Antibody binder design against a HIT domain-containing protein

The target is a HIT domain-containing protein from the Parcubacteria group: MKDCIFCKIIAGEVPSEKAHHEDERIVSFPDAHPVQPGHTLVVPAKHYQWFWELPDDLANDLFKVARTLARSLKEKTGADYIQLSIVGKDVPHVHLHLIPRFTKDNPPAV

The starting antibody Fv, with heavy (H:) and light (L:) chains each numbered sequentially: VH: QVQLVQSGAEVKKPGSSVKVSCKASGGSLVRHAIHWVRQAPGQGLEWIGRIVAIYDDINYNQKFKGRATITADKSTSTAYMELSSLRSEDTAVYYCARFKYYIDSIEEYWGQGTLVTVSS VL: QIQLTQSPSSLSASVGDRVTITCSASSSISYLYWYQQKPGKAPKAWIYYTNKLQSGVPSRFSGSGSGTDYTLTISSLQPEDFATYYCQQYYNSLITFGGGTKVEIK

Modelled complex:
């Protein structure tokens, strides 16, 4: 999408840090306003607004990439666990949040 | 390593059209911005336009609007630039290029260039 | 659409000289890029974000400027620096190149 900041980052037209994961369908990059050090976004290269709009194979592969990155993040940050969240309100392009967490953290209750 | 491979040199008559292809090897061009730049003999660089194929998002230099058509075939990972109503001033080497802007660098790949000669 | 005017279009200089190339934009821009091109070769990105050197670019090169007026400086010209230099800007998915400055040995 022309007016989507994530689409522009993925196309290489808006500067970003180099990706932890990058293939033809899935790109990861650090969150610009991290909740914790290591806060990472996992994003489909094609624009989908809501996670339920994803094709099945892409949705499955997004989750596989997120799990692989979560293991790496846990080791690198020393976190006790990794939070996975999909919100989508602020940027209308599907993005999975991977947030390093420590037992003392108080994330919002579900 | 990503390489951009362009179609071969062409000789064209004034008033005709030319279509230059650009195919990625060792990767794909579909999700990246692909630019077309030309350089006439002894002259400077001139940007023609760019495409992001995954979104069908195309921008042209105003100078070439109405004459240049940039397209892509997603299934073959190939970009095309067609220039119509050719004139002798259109004789140039035509490049495709992939630029990616990072906070601390520019990653760039250029095709080998395609010489288009327009003569009567 | 933004236009870039480079000056001079060519210059002759000796090894060891300080060389300055200017690039003026038709309206204010945030960042300027510089490319080096040698005959028969595709251009190479040289300076990005106005003043940052690409990997492998010698420290004798520097960039500066803001708004509409930008410069590339070579503090002590070397034989391998004889090339054509282009300024370039990127804004809103549009690219503009300057007319180029040919640096020749004299």
């Amino acid at each position: 999408m022309k007016d989507c900041i994530f689409c522009k980052i993925i196309a290489g037209e808006v500067p970003s840090e180099k990706a932890h994961h990058e293939d033809e369908r899935i790109v990861s990059f650090p969150d610009a306003h991290p909740v914790q050090p290591g806060h990472t976004l996992v994003v489909p290269a094609k624009h989908y607004q809501w996670f339920w709009e994803l094709p099945d194979d892409l949705a499955n592969d997004l989750f596989k990439v997120a799990r692989t990155l979560a293991r790496s993040l846990k080791e690198k940050t020393g976190a006790d666990y990794i939070q996975l969240s999909i919100v989508g309100k602020d940027v209308p392009h599907v993005h999975l949040h991977l947030i390093p967490r420590f037992t003392k953290d108080n994330p919002p209750a579900v | 390593q990503v390489q951009l491979v362009q179609s071969g040199a062409e000789v064209k008559k004034p008033g005709s059209s030319v279509k230059v292809s650009c195919k990625a090897s060792g990767g794909s061009l579909v999700r990246h911005a692909i630019h077309w730049v030309r350089q006439a003999p002894g002259q400077g660089l001139e940007w023609i336009g760019r495409i992001v194929a995954i979104y069908d998002d195309i921008n042209y230099n105003q100078k070439f609007k109405g004459r240049a058509t940039i397209t892509a075939d997603k299934s073959t990972s190939t970009a095309y630039m067609e220039l119509s109503s050719l004139r002798s001033e259109d004789t140039a080497v035509y490049y495709c290029a992939r630029f990616k802007y990072y906070i601390d660098s520019i990653e760039e790949y250029w095709g080998q260039g395609t010489l288009v000669t327009v003569s009567s | 659409q933004i236009q870039l005017t480079q000056s001079p279009s060519s210059l002759s200089a000796s090894v060891g000289d300080r060389v300055t190339i200017t690039c003026s934009a038709s309206s204010s821009i945030s960042y300027l890029y510089w490319y080096q091109q040698k005959p028969g070769k595709a251009p190479k990105a040289w300076i990005y974000y106005t003043n940052k050197l690409q990997s492998g670019v010698p420290s004798r090169f520097s960039g500066s400027g803001s708004g509409t007026d930008y410069t590339l400086t070579i503090s002590s010209l070397q034989p391998e620096d004889f090339a054509t230099y282009y300024c370039q800007q990127y804004y809103n998915s549009l690219i503009t190149f300057g007319g180029g400055t040919k640096v020749e040995i004299k």

All structures and outcomes here come from computational prediction, not from measurement.

1. What happens with H:p.Lys100Arg, in CDR-H3? Result: The change is predicted to stabilize the complex, and this variant becomes the parent, the design on which further changes are made. Lysine and arginine both rest against target Gly12 and form a salt bridge with target Glu22. Arginine's broad guanidinium group may meet the carboxylate better, but the contacts alone do not explain the gain.

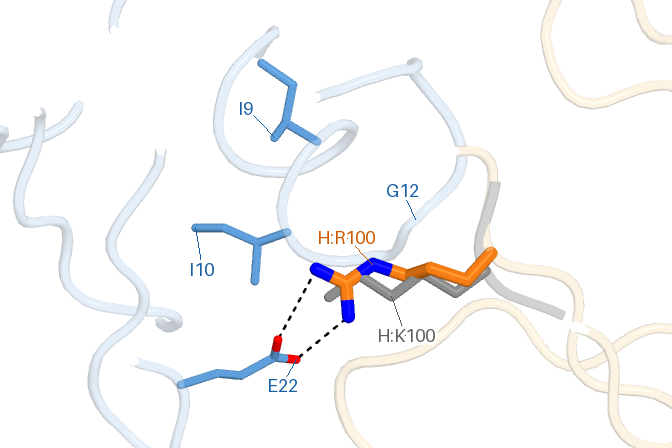
H:p.Lys100Arg near target Ile10, Gly12 and Glu22, with the old side chain gray, the new one orange and target residues blue. Dashes in these pictures mark polar contacts in a single prediction; the text counts only contacts that most of the models share.

2. What if H:p.Tyr102Phe in CDR-H3 comes with L:p.Tyr91Glu and L:p.Ser93Arg in CDR-L3? Result: Together they are predicted to stabilize the complex, and all three enter the parent. Without its hydroxyl, the ring at H:102 stays against target Lys18 but leaves target Glu17. L:Ser93 only grazes target Glu13, whereas L:Arg93 reaches target Lys2 and hydrogen-bonds to its backbone. L:91 has no lasting contact in either form. This trial alone cannot assign the credit.

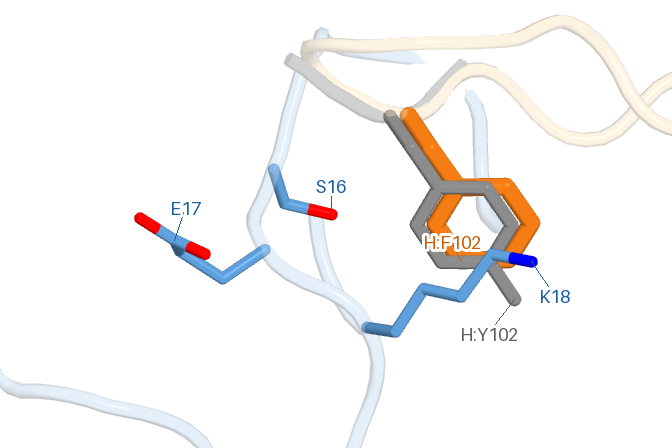
H:p.Tyr102Phe beside target Ser16, Glu17 and Lys18.

3. What does the reversal L:p.Arg93Ser do on its own? Result: Predicted stability is about the same, and the parent keeps its arginine. Serine gives up the contacts with target Lys2 at little apparent cost. The preceding gain therefore probably owes more to H:Phe102, L:Glu91 or both.

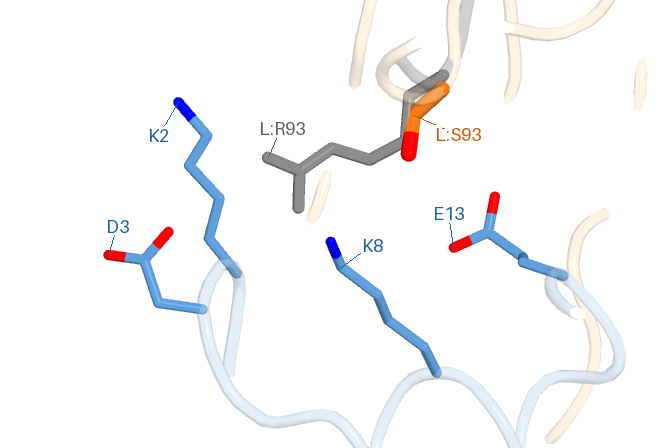
L:p.Arg93Ser with target Lys2, Asp3, Lys8 and Glu13.

4. How do H:p.Ala33Ser in CDR-H1, H:p.Arg100Tyr and L:p.Arg93Gly fare together? Result: They are predicted to destabilize the complex, so the parent stands. H:Ser33 keeps the backbone bond to target Ala11 and adds a hydrogen bond to target Glu13, while L:Gly93 loses hold of the target. H:Tyr100 bonds to the backbone of target Ile9 and Ile10 but forfeits the salt bridge to target Glu22. That charge pair may be worth more than the new bonds, though its loss is not isolated here.

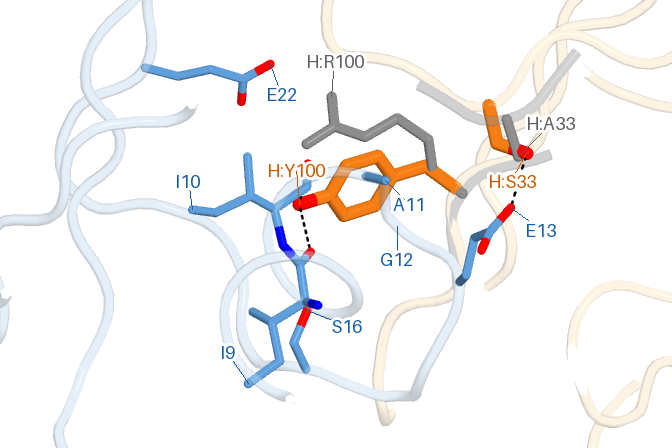
H:p.Arg100Tyr and H:p.Ala33Ser among target Ile9, Ile10, Ala11, Glu13 and Glu22.

5. What about H:p.Phe99Lys and H:p.Phe102Leu in CDR-H3, with L:p.Arg93Gln? Result: This set is predicted to destabilize the complex and is dropped. H:99 only skims the target with either side chain, and L:Gln93 lies against target Glu13 instead of target Lys2. H:Leu102 hardly reaches target Lys18, suggesting that a flat ring supports the lysine's hydrocarbon stem better, although the other changes may contribute.

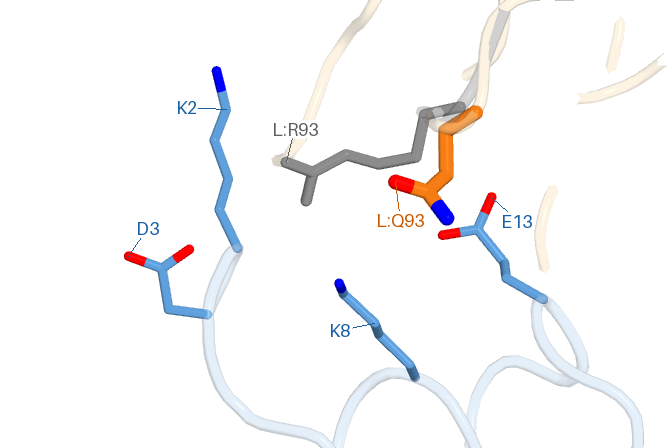
L:p.Arg93Gln near target Lys2, Lys8 and Glu13.

6. What follows from H:p.Phe102Arg alone? Result: It is predicted to destabilize the complex strongly, and phenylalanine stays. Arginine still lies against target Lys18 and even gains a salt bridge with target Glu22. However, H:Arg31 and H:Arg100 already pair with that glutamate. Another positive charge, right beside a target lysine, plausibly costs more in repulsion than the bridge returns.

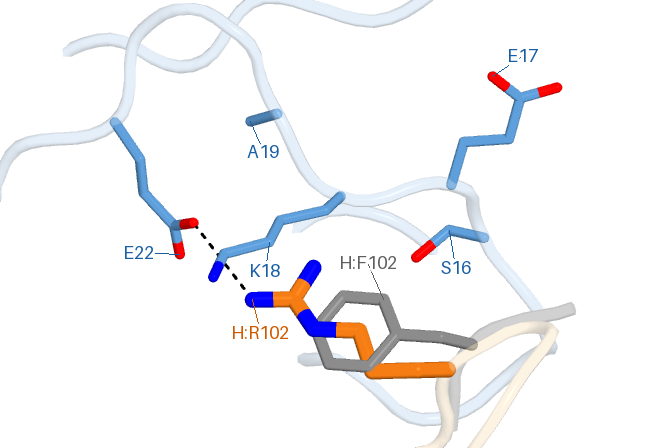
H:p.Phe102Arg with target Glu17, Lys18 and Glu22.

7. How does the complex respond to H:p.Ile54Glu and H:p.Asp57Gln, in CDR-H2? Result: The pair is predicted to destabilize it greatly and is not kept. In the parent, H:Ile54 nestles against target Ala45 and Lys46, while H:Asp57 touches target Lys2 and sits near the similarly charged target Glu13. The variant cannot be placed reliably, so its contacts are unknown. Putting a charge where a hydrophobic side chain fits is one possible cause.

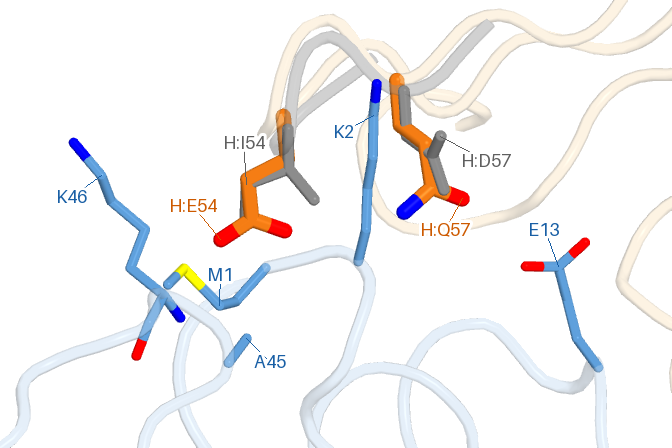
H:p.Asp57Gln and H:p.Ile54Glu, overlaid on the parent's pose, near target Lys2, Glu13, Ala45 and Lys46.

8. What comes of H:p.Arg50Asn and H:p.Ile54Pro in CDR-H2, plus H:p.Phe102Ile? Result: The parent stays, as these are predicted to destabilize the complex severely. They replace the salt-bridge partner of target Glu13, the isoleucine against target Ala45 and Lys46, and the ring beside target Lys18. Proline may also distort the loop. With no dependable binding geometry for the variant, these explanations remain open.

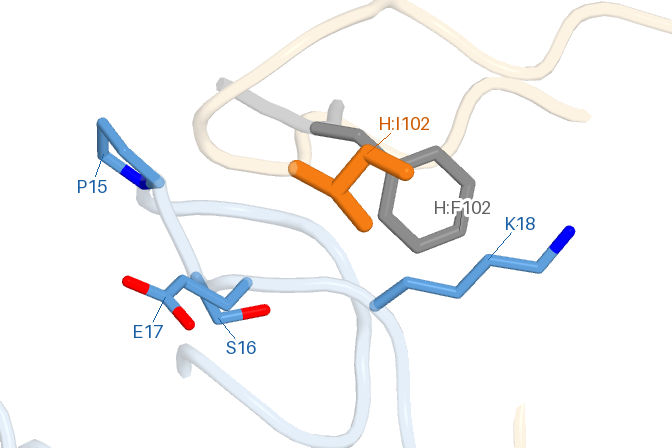
H:p.Phe102Ile beside target Pro15, Ser16, Glu17 and Lys18.

9. What is the effect of H:p.Val52Ala in CDR-H2, L:p.Tyr49Phe in CDR-L2 and L:p.Tyr90Asp in CDR-L3? Result: The complex is predicted to be about as stable as before, and the parent is retained. H:Ala52 only brushes target Ala11, where valine sits snugly, and L:Asp90 loses the hydrogen bond to target Glu13. L:Phe49 still meets target Pro15, so that contact needs no hydroxyl. H:Tyr55 trades its bond to the backbone of target Ala45 for contacts with target Met1, Lys2 and Lys8, which may offset the losses.

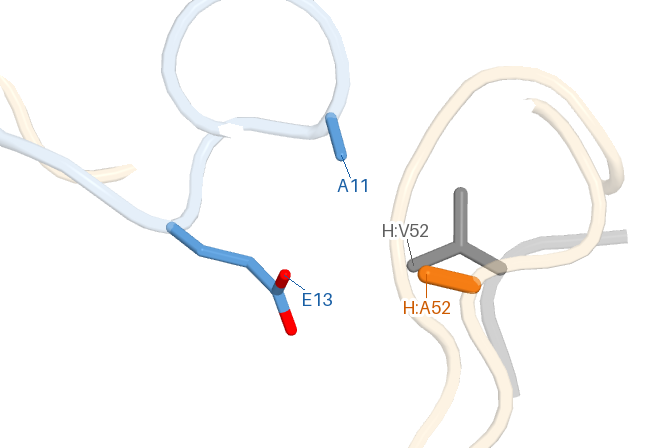
H:p.Val52Ala near target Ala11 and Glu13.

10. What do the larger side chains of H:p.Ala33Gln and, in CDR-H3, H:p.Ile103Phe bring? Result: They are predicted to destabilize the complex, and neither is adopted. Like isoleucine, H:Phe103 lies along target Pro15, Ser16 and Glu17 and bonds to the serine's backbone. H:Gln33 adds a hydrogen bond to the backbone of target Gly12. Elsewhere, H:Ile54 loses contact with target Ala45, and H:Tyr55 switches its hydrogen bond from that residue to target Glu13. The added bulk may be displacing CDR-H2.

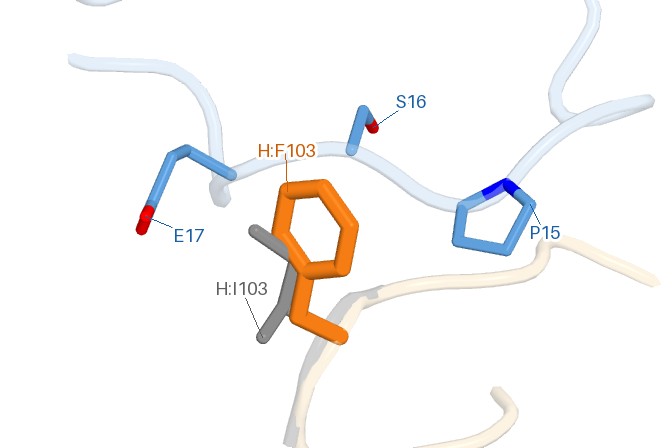
H:p.Ile103Phe along target Pro15, Ser16 and Glu17.

11. And H:p.Tyr101Val, in CDR-H3? Result: Valine is predicted to destabilize the complex, so tyrosine remains. H:Tyr101 pairs its backbone with those of target Gly12 and Ser16 and leans on target Glu13. Valine keeps the glycine bond, loses the serine bond and touches target Pro15 in place of the glutamate. The ring may help hold the loop in register with the target backbone.

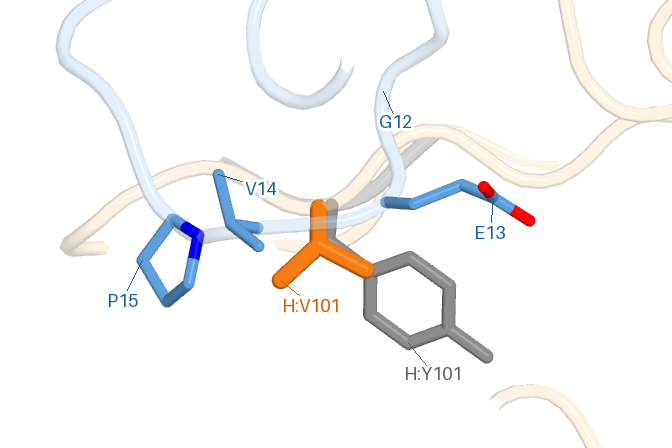
H:p.Tyr101Val with target Gly12, Glu13, Val14 and Pro15.

12. Where do H:p.Ala33Ile and L:p.Arg93Tyr lead? Result: This pair is predicted to destabilize the complex sharply and is set aside. H:Ile33 keeps alanine's contacts, and L:Tyr93 leaves target Lys2 for target Glu13, Val14 and Pro15. Meanwhile H:Ser28 loses its hydrogen bond to target Glu24, and H:Ile54 parts from target Ala45. Every enlargement of H:Ala33 so far accompanies a setback, which suggests limited room, though none is tested alone.

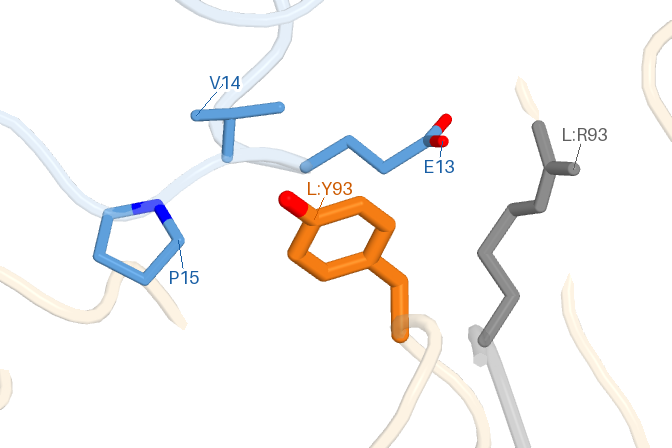
L:p.Arg93Tyr near target Glu13, Val14 and Pro15, with the parent overlaid on the variant's pose.

13. What if CDR-H3 takes H:p.Tyr101Arg, H:p.Phe102Met and H:p.Ile103Pro at once? Result: A large destabilization of the complex is predicted, and the parent is unchanged. This stretch normally follows the target from Gly12 to Lys18, but the variant finds no trustworthy placement. Proline lacks an amide hydrogen and restricts the backbone, so it could disrupt the pairing with target Ser16. Losing both aromatic rings may matter too.

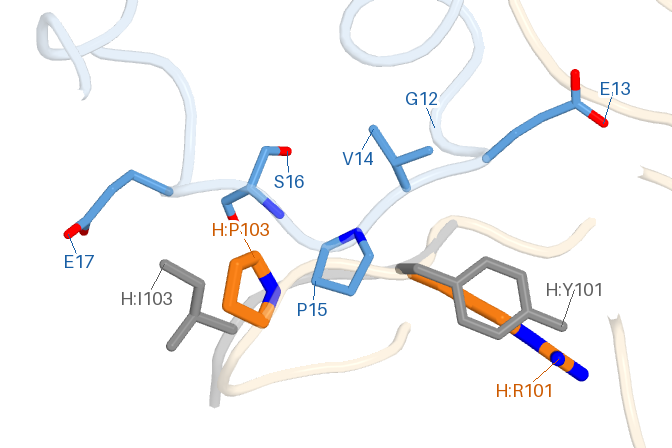
H:p.Tyr101Arg and H:p.Ile103Pro, overlaid on the parent's pose, along target Gly12 through Glu17.

14. How does H:p.Arg31Gly, in CDR-H1, turn out? Result: By itself it is predicted to destabilize the complex greatly, and arginine is kept. H:Arg31 forms a salt bridge with target Glu22, hydrogen-bonds to the backbone of target Ile10 and Asp23, and rests against target Glu24 and Ala45. Glycine has no side chain to span these sites, and the modelled arrangement becomes uncertain. The arginine appears to be an anchor, although glycine's flexibility may add to the damage.

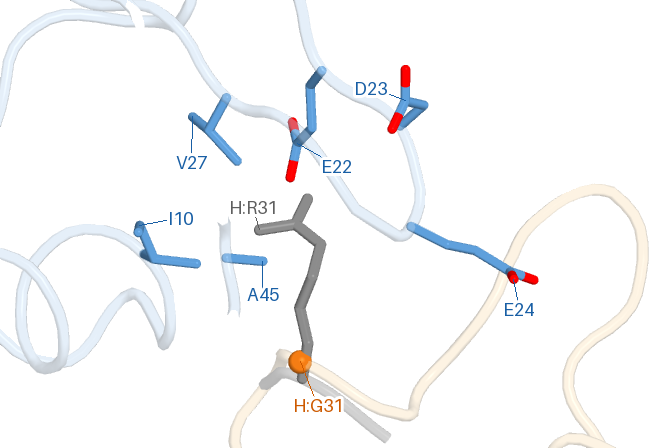
H:p.Arg31Gly among target Ile10, Glu22, Asp23, Glu24 and Ala45.

15. What about H:p.Ser28Asn in CDR-H1, with H:p.Ile54Ala and H:p.Phe102Glu? Result: The trio is predicted to destabilize the complex heavily and is discarded. It alters the hydrogen-bond partner of target Glu24, trims the side chain against target Ala45 and Lys46, and removes the ring beside target Lys18. Glutamate could in principle pair with that last lysine, but no reliable structure emerges to show it. Lost hydrophobic contact is a plausible cause.

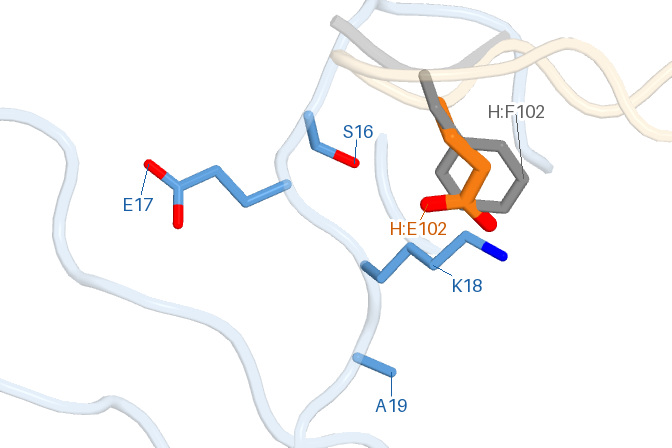
H:p.Phe102Glu beside target Ser16, Glu17, Lys18 and Ala19.

16. What do H:p.Phe99Trp and H:p.Arg100Leu do together? Result: They are predicted to destabilize the complex strongly, leaving the parent in place. Tryptophan adds bulk where phenylalanine scarcely meets target Gly12, and leucine cannot form arginine's salt bridge with target Glu22. The variant's position on the target is unresolved, but the outcome, like that of trial 4, fits a preference for positive charge at H:100.

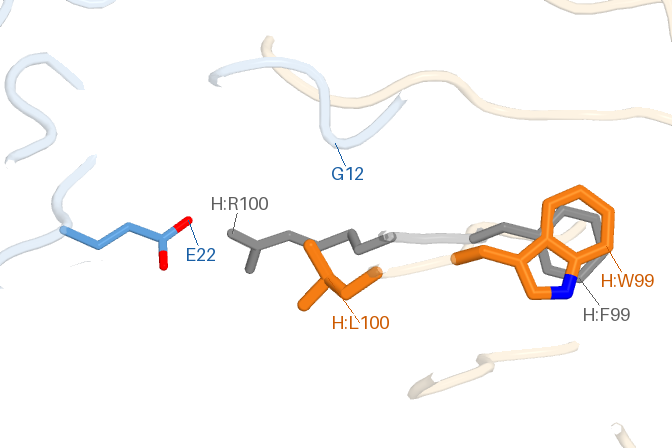
H:p.Arg100Leu and H:p.Phe99Trp, overlaid on the parent's pose, near target Gly12 and Glu22.

17. How do H:p.His32Leu in CDR-H1 and L:p.Thr50Asn in CDR-L2 fare? Result: The pair is predicted to stabilize the complex, and both join the parent. Histidine only grazes target Ile10, Ala11 and Glu22, whereas leucine settles against the alanine, a good nonpolar match. Elsewhere, H:Glu107 gains a salt bridge with target Lys18, H:Arg31 reaches target Val27, and H:Tyr101 meets target Val14. L:50 has no lasting contact before or after, so leucine is the likelier contributor, but the two are not tested apart.

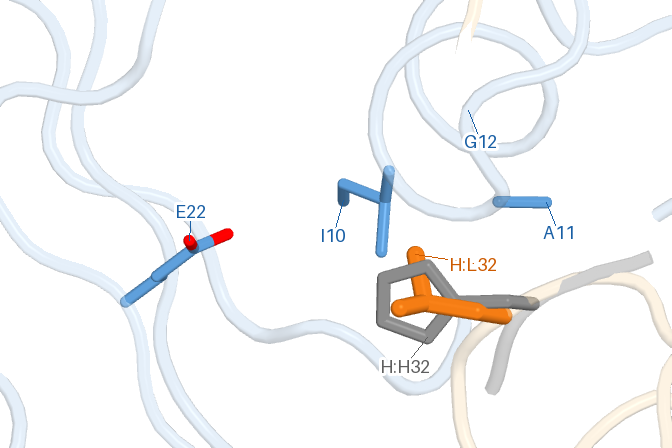
H:p.His32Leu with target Ile10, Ala11, Gly12 and Glu22.

18. What happens with H:p.Leu29Phe, in CDR-H1? Result: It is predicted to destabilize the complex, so leucine stays. H:Leu29 has no persistent target contact, while in the variant both H:Phe29 and H:Val30 hydrogen-bond through their backbones to target Glu24. These added contacts do not explain the decline. The larger ring may disturb the loop's own packing.

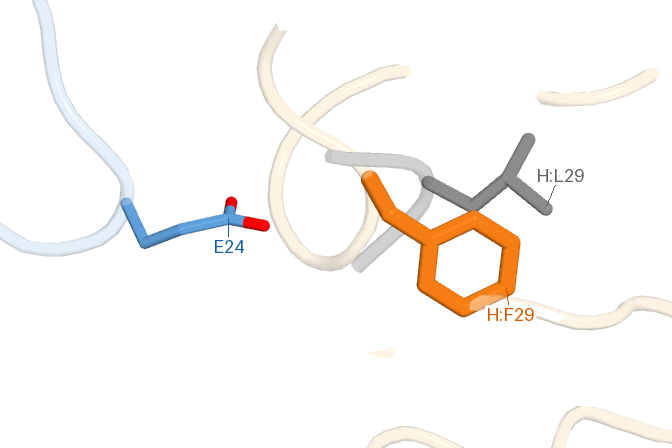
H:p.Leu29Phe near target Glu24.

The best design overall is the parent from trial 17: VH: QVQLVQSGAEVKKPGSSVKVSCKASGGSLVRLAIHWVRQAPGQGLEWIGRIVAIYDDINYNQKFKGRATITADKSTSTAYMELSSLRSEDTAVYYCARFRYFIDSIEEYWGQGTLVTVSS VL: QIQLTQSPSSLSASVGDRVTITCSASSSISYLYWYQQKPGKAPKAWIYYNNKLQSGVPSRFSGSGSGTDYTLTISSLQPEDFATYYCQQYENRLITFGGGTKVEIK

It carries H:p.His32Leu, H:p.Lys100Arg, H:p.Tyr102Phe, L:p.Thr50Asn, L:p.Tyr91Glu and L:p.Ser93Arg. Together these are predicted to stabilize the complex greatly relative to the start, with moderate confidence in the modelled interface.

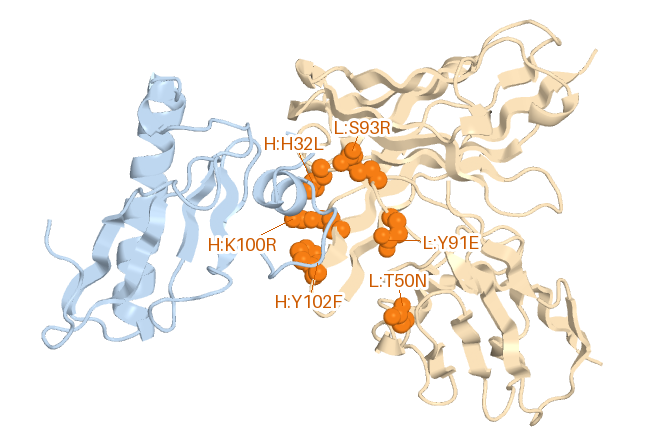
The whole final complex, with the target pale blue, the binder pale orange and side chains that differ from the start as orange spheres.

What, then, does this target want from a binder? The predictions favor an interface carried mainly by the heavy chain, with H:Arg31 and H:Arg100 facing target Glu22, H:Tyr101 following the target backbone, and an uncharged ring at H:102 against target Lys18. Single changes support each of these. With less direct evidence, they favor H:Arg50 opposite target Glu13, leucine at H:32 and a small alanine at H:33 beside target Ala11, and isoleucines at H:54, against target Ala45 and Lys46, and at H:103, along target Pro15 to Glu17. H:52, L:49, L:90 and L:93 appear more forgiving.

The predictions argue against removing the arginines at target Glu22, crowding in another at H:102, enlarging H:29 or H:33, and putting proline at H:54 or H:103, though several of these changes occur only in combination. They favor preserving the existing charge pairs and backbone pairing over simply adding contacts.